A phenylalanine, flanked by small and oily residues on a helix, is the landmark of this site on a response regulator transcription factor from Gammaproteobacteria. Facing it is a helical minibinder of 93 residues.

Target sequence: MATIHLLDDDTAVTNACAFLLESLGYDVKCWTQGADFLAQASLYQAGVVLLDMRMPVLDGQGVHDALRQCGSTLAVVFLTGHGDVPMAVEQMKRGAVDFLQKPVEAAHEKRESVSR

Starting binder: SEDEEVIITVEELIEIAEEIIDEYEEELLEEAEEEDGEEIERIRSEFVMYRKIVKLFLRKKYGEPGDIIKVNLPKAIRIILLQAQIALYLLKQ

Computed backbone of the complex, before any changes:
Amino acid sequence: MATIHLLDDDTAVTNACAFLLESLGYDVKCWTQGADFLAQASLYQAGVVLLDMRMPVLDGQGVHDALRQCGSTLAVVFLTGHGDVPMAVEQMKRGAVDFLQKPVEAAHEKRESVSR
Amino acid sequence: SEDEEVIITVEELIEIAEEIIDEYEEELLEEAEEEDGEEIERIRSEFVMYRKIVKLFLRKKYGEPGDIIKVNLPKAIRIILLQAQIALYLLKQ
């Protein structure tokens, strides 16, 4: 089974999603910094990168650009926030295989105030 | 970082997560062709497993169902929604 690389700077996100994916039988590697991923991951093996668009220091676009420049064979799927669709479309043109728009809390807004 | 925490039971958080997962399962079943019984059965079977996994995650992270916890509920909901969305995407691949 191909490795799933999950890049997100929020460890609560990476922990929850890794738990899910590992329980479903996937081989998962988590990364909270793009530079660590680029330096340490197996960039030329079969795999998928679930790549958060917005991260500090080296964001998703920067990671994707670096993967393109080194000729990585990993399939890139972006995780985008609201308002990031134009950037996701740009990344599709630059070789990303897909993007997923991250959820909002709209289904539960009735129960509590929108938080910042 | 702990702003907007609420006091709920782990059972209540699990119920919220199950509602979210039920909505995604329903959406996927509505997209499936009614006569494709194999696809429908696969979706239902995979979502049984997915519900179990999320419930185990919440119990591991937060405690037993009767436990009372303080949680940033908007953030917990966002994470559960993201888990569901990733599962939905992978099931379609």
């Amino acid at each position: 089974m191909a490795t799933i690389h999950l890049l997100d700077d929020d460890t609560a996100v990476t922990n929850a999603c890794a738990f899910l994916l590992e329980s479903l039988g996937y081989d998962v590697k988590c990364w909270t910094q793009g530079a660590d991923f680029l330096a340490q991951a197996s960039l030329y093996q079969a795999g998928v990168v679930l790549l958060d668009m917005r991260m500090p220091v080296l964001d998703g676009q920067g990671v994707h650009d670096a993967l393109r420049q080194c000729g990585s064979t990993l399939a890139v799927v972006f995780l985008t926030g609201h308002g990031d669709v134009p950037m996701a479309v740009e990344q599709m043109k630059r070789g990303a295989v897909d993007f997923l728009q991250k959820p909002v809390e709209a289904a539960h807004e009735k129960r509590e105030s929108v938080s910042r | 970082s702990e702003d907007e925490e609420v006091i709920i039971t782990v059972e209540e958080l699990i119920e919220i997560a199950e509602e979210i997962i039920d909505e995604y399962e329903e959406e996927l079943l509505e997209e499936a062709e009614e006569e494709d019984g194999e696809e429908i059965e696969r979706i239902r079977s995979e979502f049984v497993m997915y519900r179990k996994i999320v419930k185990l995650f919440l119990r591991k992270k937060y405690g037993e169902p009767g436990d009372i916890i303080k949680v940033n509920l908007p953030k917990a909901i966002r994470i559960i929604l993201l888990q569901a969305q990733i599962a939905l995407y992978l099931l379609k691949q």

All structures and binding outcomes here come from computation, not from experiment. Each mutant is compared with the parent sequence, meaning the best design so far, and every mutation is in the binder.

## Positions 4 and 81

Q: What comes of changing glutamate 4 to glutamine and leucine 81 to tryptophan?

A: Computed binding goes down. Loop position 4 has no lasting target contact either way. On helix 3, Leu81 rests against the target's Pro103, while Trp81 also covers Gln101 and Lys102. The binder's Leu82 loses Pro103, so the bulky ring may displace its neighbour.

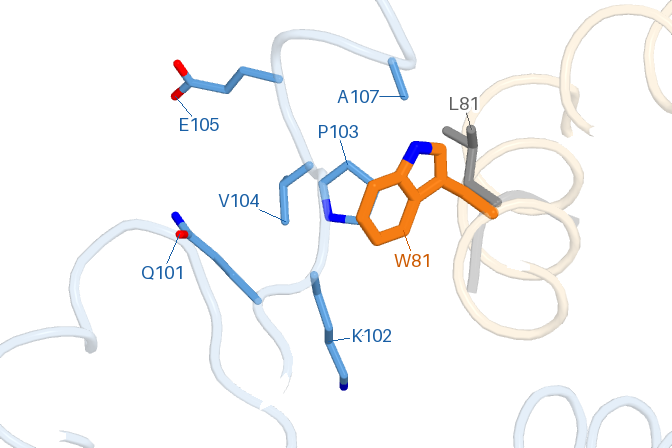
Leucine 81 to tryptophan near target Gln101, Lys102 and Pro103, with the old side chain gray, the new one orange and target residues blue. The close-ups each come from a single predicted structure, whose polar contacts are dashed; the discussion ignores those that don't recur across predictions.

## Positions 57 and 89

Q: How does the binder fare with phenylalanine 57 to leucine and tyrosine 89 to glutamate?

A: The pair is predicted to destabilize the complex severely, leaving no reliable model of it. In the parent sequence, Phe57 on helix 2 meets the target's Ala16 and Phe19. Tyr89 on helix 3 lies over target Val77 and Leu100 and hydrogen-bonds to Asp98. Glutamate could repel that aspartate, though losing either ring might be responsible.

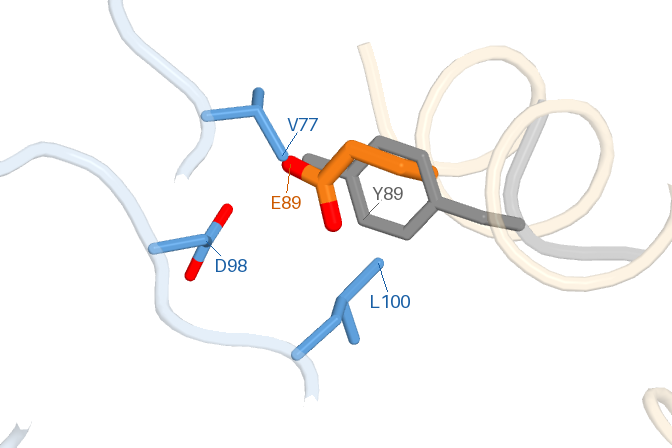
Tyrosine 89 to glutamate, with target Val77, Asp98 and Leu100.

## Position 24

Q: Does tyrosine 24 to phenylalanine matter?

A: Computed binding is essentially unchanged. Neither ring on helix 1 keeps a steady hold on the target, so the hydroxyl appears dispensable here. Tyr24 stays.

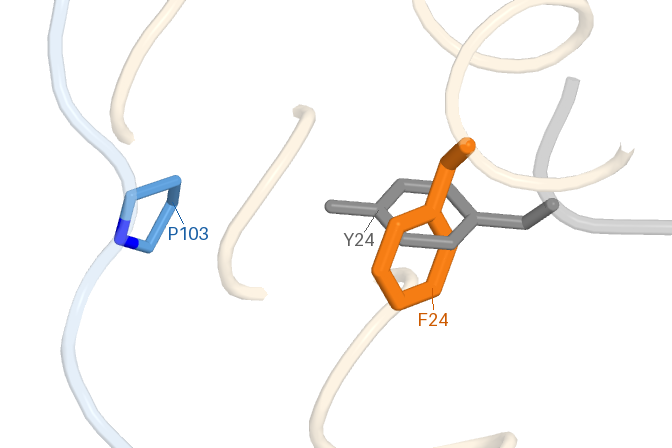
Tyrosine 24 to phenylalanine, with target Pro103.

## Positions 20 and 74

Q: What about isoleucine 20 to phenylalanine with proline 74 to glutamate?

A: These mutations are expected to help, and both enter the parent sequence. On helix 1, Phe20 reaches the target's Ala106, Ala107 and Lys110, where isoleucine had no stable contact. On helix 3, Pro74 only grazed target Glu105, whereas Glu74 touches Ala107, hydrogen-bonds to His108 and forms a salt bridge with Arg111. The binder's Arg78 loses its bridge to Glu105, but new grip on the target's C-terminal stretch seems to outweigh that. Neither mutation can take the credit alone.

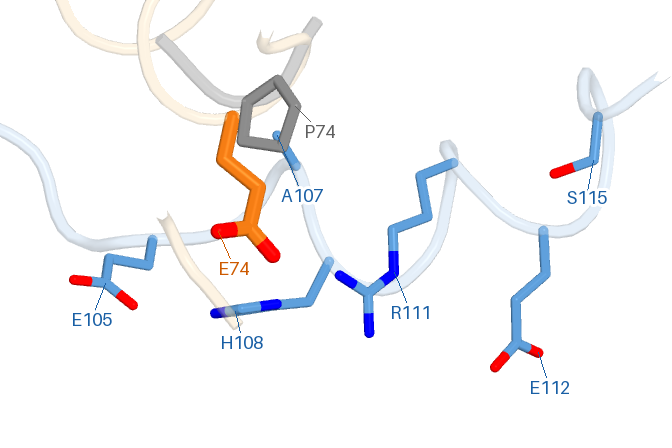
Proline 74 to glutamate, with target Ala107, His108 and Arg111.

## Positions 2 and 53

Q: What follows from glutamate 2 to asparagine and isoleucine 53 to glutamine?

A: Predicted binding holds about level, and neither is kept. Loop residue Asn2 gains a hydrogen bond to the target's Arg111. On helix 2, Ile53 spanned target Phe19, Leu20, Ser23 and Leu24, while Gln53 retains Leu20 and hydrogen-bonds to Ser23. The new polar bonds may offset the lost hydrophobic contact.

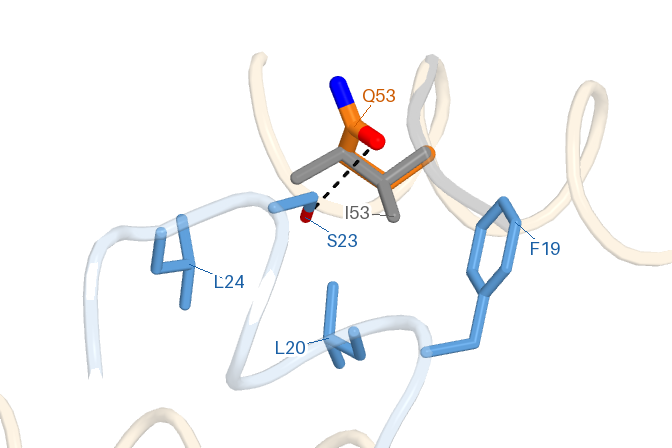
Isoleucine 53 to glutamine, with target Phe19, Leu20, Ser23 and Leu24.

## Position 83

Q: What does glutamine 83 to alanine do?

A: It is predicted to stabilize the complex and is carried forward. Gln83 on helix 3 pressed against the target's Ala16, Cys17 and Leu20 and hydrogen-bonded to the Ala16 backbone. Alanine touches only Cys17, but the binder's Phe57 now reaches Leu20 and its Lys60 reaches Ser23. A small nonpolar group probably fits this oily spot better than a long amide does.

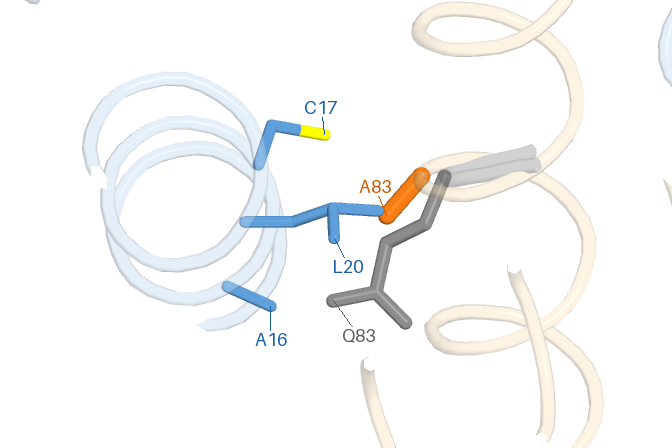
Glutamine 83 to alanine, with target Ala16, Cys17 and Leu20.

## Positions 1 and 60

Q: What is the effect of serine 1 to tyrosine plus lysine 60 to methionine?

A: The combination is expected to hurt. The terminal Ser1 brushed the target's Glu112, and tyrosine finds no regular partner. Met60 on helix 2 meets target Phe19 and Ser23 just as lysine did. The contacts offer no clear explanation.

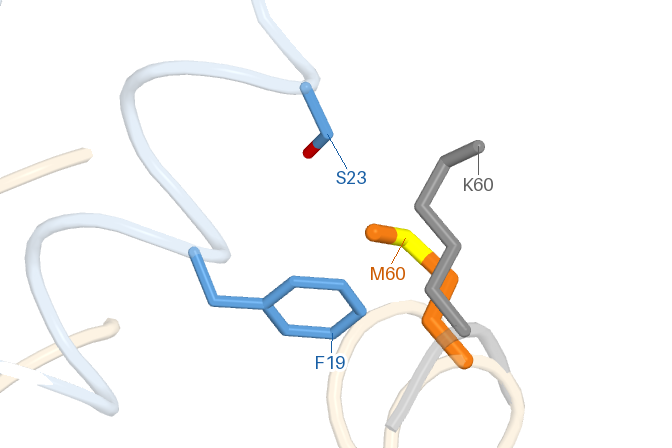
Lysine 60 to methionine, with target Phe19 and Ser23.

## Positions 74 and 84

Q: How do glutamate 74 to leucine and alanine 84 to tyrosine turn out?

A: They are predicted to impair binding. Leu74 lies against the target's Ala107, His108 and Arg111 but cannot make glutamate's hydrogen bond to His108. On helix 3, Tyr84 leans on target Leu20, which alanine hardly reached, and the binder's Phe57 loses that leucine. The missing bond or crowding by the ring could be the cause.

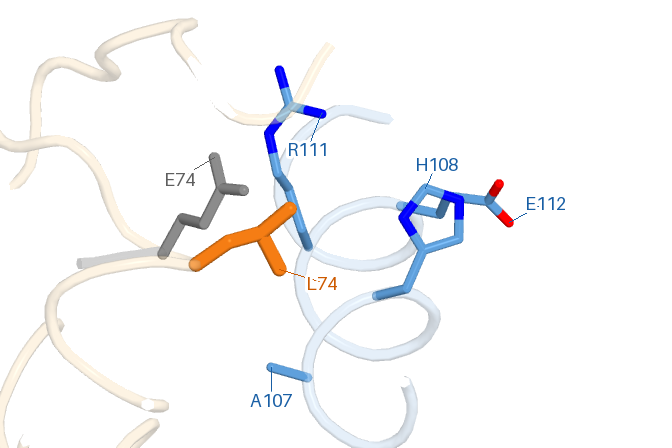
Glutamate 74 to leucine, with target Ala107, His108 and Arg111.

## Positions 60 and 74

Q: And lysine 60 to phenylalanine with glutamate 74 to aspartate?

A: Computed binding goes down. Phe60 keeps lysine's partners, target Phe19 and Ser23. The shorter Asp74 loses the target's His108 and sits near the like-charged Glu105. This suggests that reach matters as well as charge, though Phe60 may contribute to the decline.

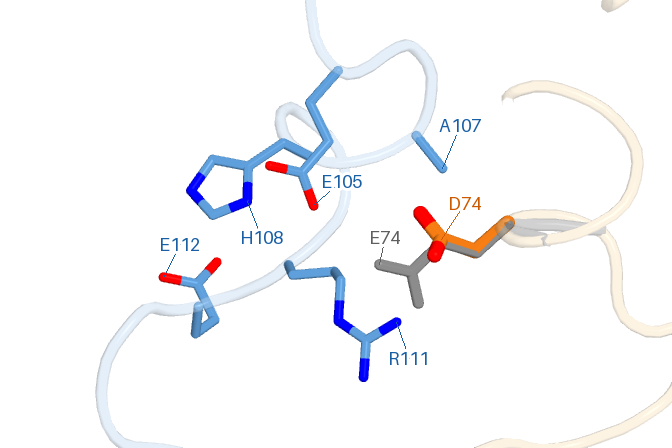
Glutamate 74 to aspartate, with target Glu105, His108 and Arg111.

## Positions 83 and 90

Q: What happens with alanine 83 to glutamate and leucine 90 to isoleucine?

A: Computed binding goes down sharply, and no dependable bound arrangement emerges. Ala83 sat against the target's Cys17, where a buried charge would probably be costly. Leu90, late in helix 3, nestled among target Ile4, Leu21 and Tyr26, and isoleucine's earlier branch may fit there poorly. The two effects cannot be separated.

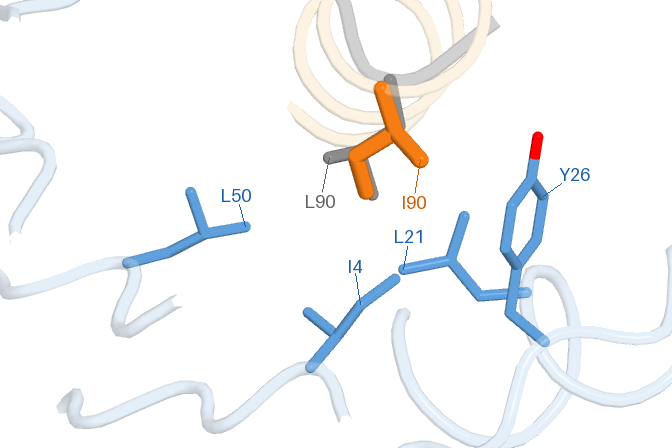
Leucine 90 to isoleucine, with target Ile4, Leu21, Tyr26 and Leu50.

## Position 50

Q: What results from tyrosine 50 to phenylalanine?

A: This mutation is predicted to improve binding and joins the parent sequence. Tyr50 on helix 2 only skimmed the target's Pro103, while Phe50 settles against Leu20. The binder's Met49 gains target Leu24 and its Ile53 gains Phe19 and Ser23, although Phe57 gives up Leu20. Shedding the hydroxyl likely lets the ring sit in nonpolar surroundings.

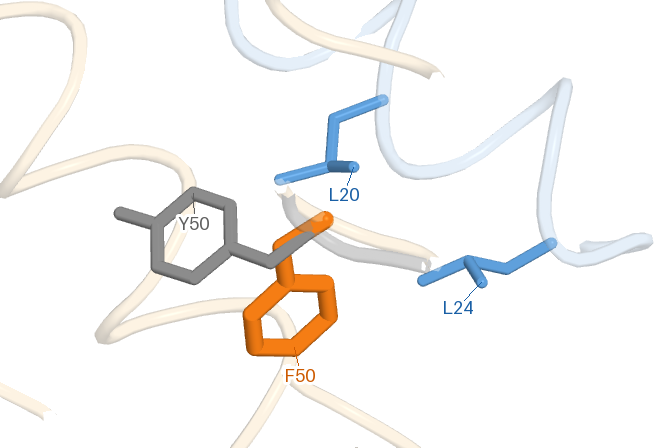
Tyrosine 50 to phenylalanine, with the old binder laid onto the new pose beside target Leu20 and Leu24.

## Positions 4 and 78

Q: Do glutamate 4 to proline and arginine 78 to leucine make a difference?

A: Computed binding hardly moves, so neither is adopted. Pro4 just grazes the target's Arg111, where glutamate had no steady contact. On helix 3, Leu78 keeps arginine's contact with target Pro103 and adds Val104 and Ala106. Position 78 apparently does not need its charge in this parent sequence.

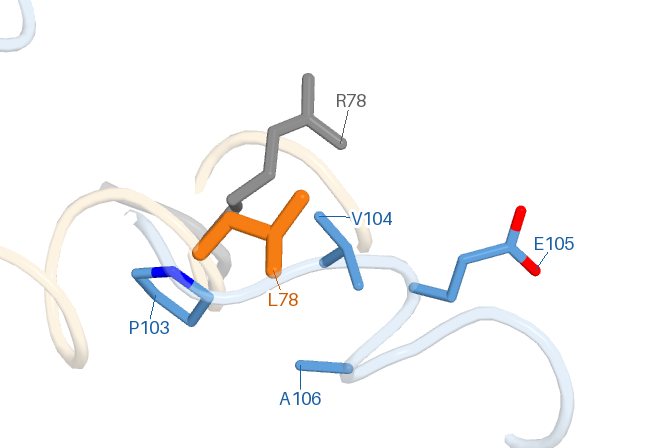
Arginine 78 to leucine, with target Pro103, Val104 and Ala106.

## Positions 20 and 81

Q: Where do phenylalanine 20 to leucine and leucine 81 to phenylalanine lead?

A: They are expected to hurt badly. The binder's Leu20 loses the ring's hold on target Ala106, Ala107 and Arg111, and Phe81 moves from Pro103 to Val104. The binder shifts, and its Met49 and Ile53 lose contacts along the target's Phe19 helix. Both mutants with a ring at 81 score below their parent sequence, but each carries a second mutation.

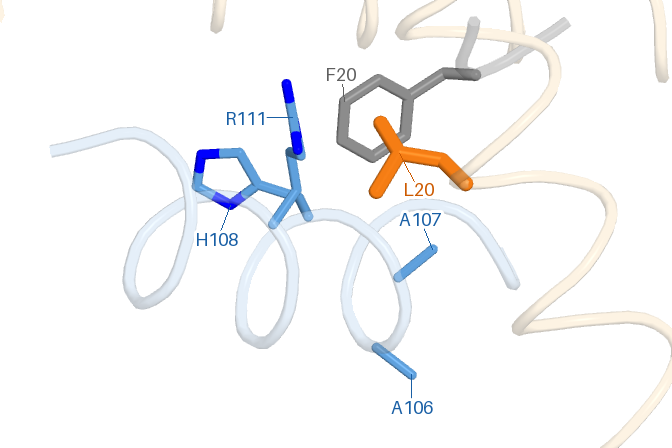
Phenylalanine 20 to leucine, with target Ala106, Ala107 and Arg111.

## Position 83 again

Q: What does alanine 83 to proline bring?

A: It is predicted to destabilize the complex greatly. Alanine touched the target's Cys17 and Leu20, while proline touches Ala16 and Cys17. The binder changes position, pulling its Met49 off target Leu24 and its Ile53 off Phe19 and Ser23. Proline lacks the backbone hydrogen a helix needs and probably distorts helix 3.

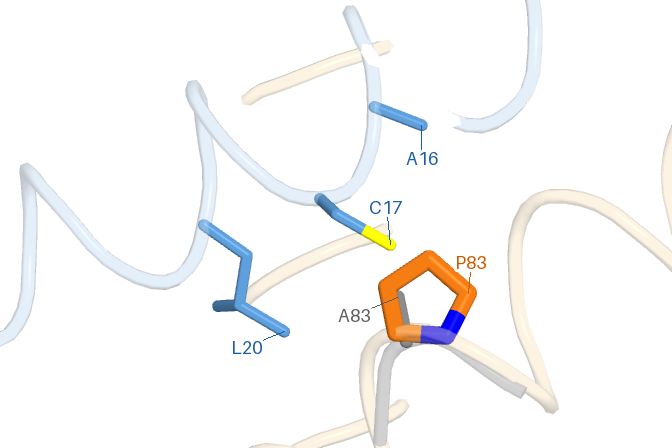
Alanine 83 to proline, with target Ala16, Cys17 and Leu20.

## Position 23

Q: How about glutamate 23 to lysine?

A: The charge reversal is predicted to be roughly neutral and is not retained. Glu23 on helix 1 forms a salt bridge with the target's Arg111, whereas lysine has no steady partner. The binder's Ile16 gains target Lys110. Either that compensates or the bridge is worth little.

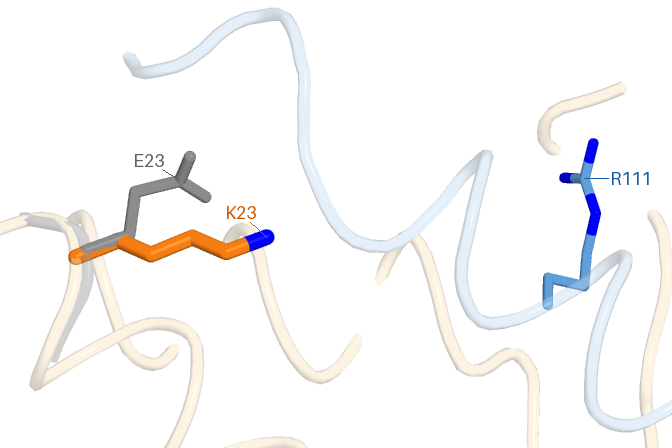
Glutamate 23 to lysine, with target Arg111.

## Positions 79 and 91

Q: What is the outcome of isoleucine 79 to leucine and leucine 91 to lysine?

A: Together they are predicted to impair binding heavily. On helix 3, the binder's Leu79 keeps target Ala12 and Val13 and adds Ala16. Lys91 preserves a backbone hydrogen bond to target Tyr26 but loses leucine's nonpolar contact with it. The binder's Ile53 and Leu56 also let go of target Phe19. Either mutation could be unsettling the fit.

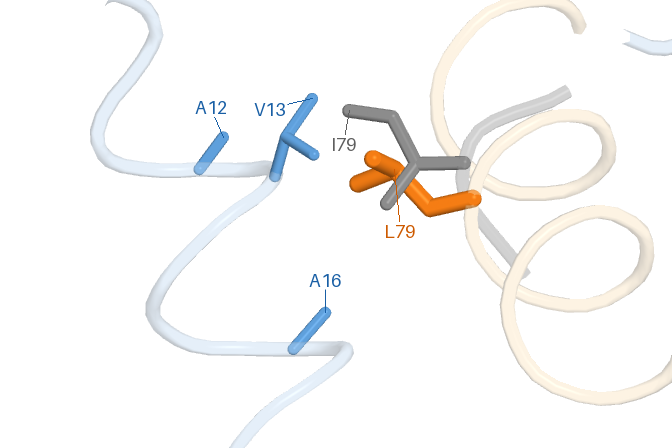
Isoleucine 79 to leucine, with target Ala12, Val13 and Ala16.

## What the target wants

The best design overall carries isoleucine 20 to phenylalanine, tyrosine 50 to phenylalanine, proline 74 to glutamate and glutamine 83 to alanine. Its computed binding is far above that of the start, and its interface is modelled with confidence.

Final binder: SEDEEVIITVEELIEIAEEFIDEYEEELLEEAEEEDGEEIERIRSEFVMFRKIVKLFLRKKYGEPGDIIKVNLEKAIRIILLAAQIALYLLKQ

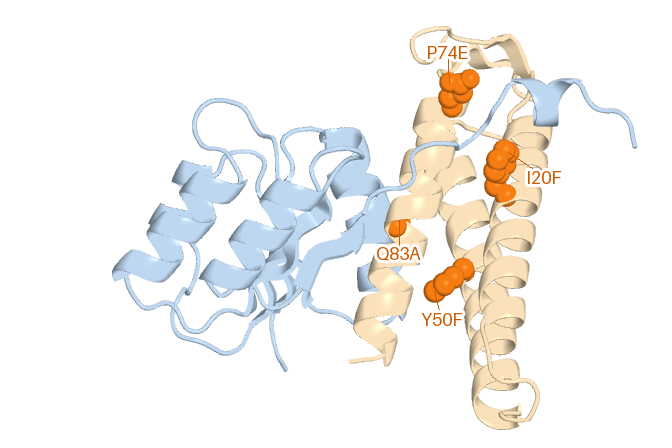
The whole final complex, with the target pale blue, the binder pale orange and side chains that differ from the start as orange spheres.

The predictions favor a largely hydrophobic face against the target's Phe19 helix. Binder Met49, Phe50, Ile53, Leu56 and Phe57 supply it from helix 2, and Ile79, Ile86 and a small Ala83 from helix 3. Further along, Tyr89 pairs a ring with a hydrogen bond to target Asp98, while Leu90 and Leu91 meet Tyr26.

Near the target's C terminus, the predictions favor an aromatic residue at binder position 20 and glutamate at 74, although the final Glu74 retains only its contact with target Ala107. Binder positions 23, 24 and 78 appear more forgiving.

The clearest thing to avoid is proline at 83. On the less certain evidence of paired mutations, the predictions also disfavor charges at 83, 89 and 91, large rings at 81 and 84, and replacing Lys60 with a hydrophobic residue.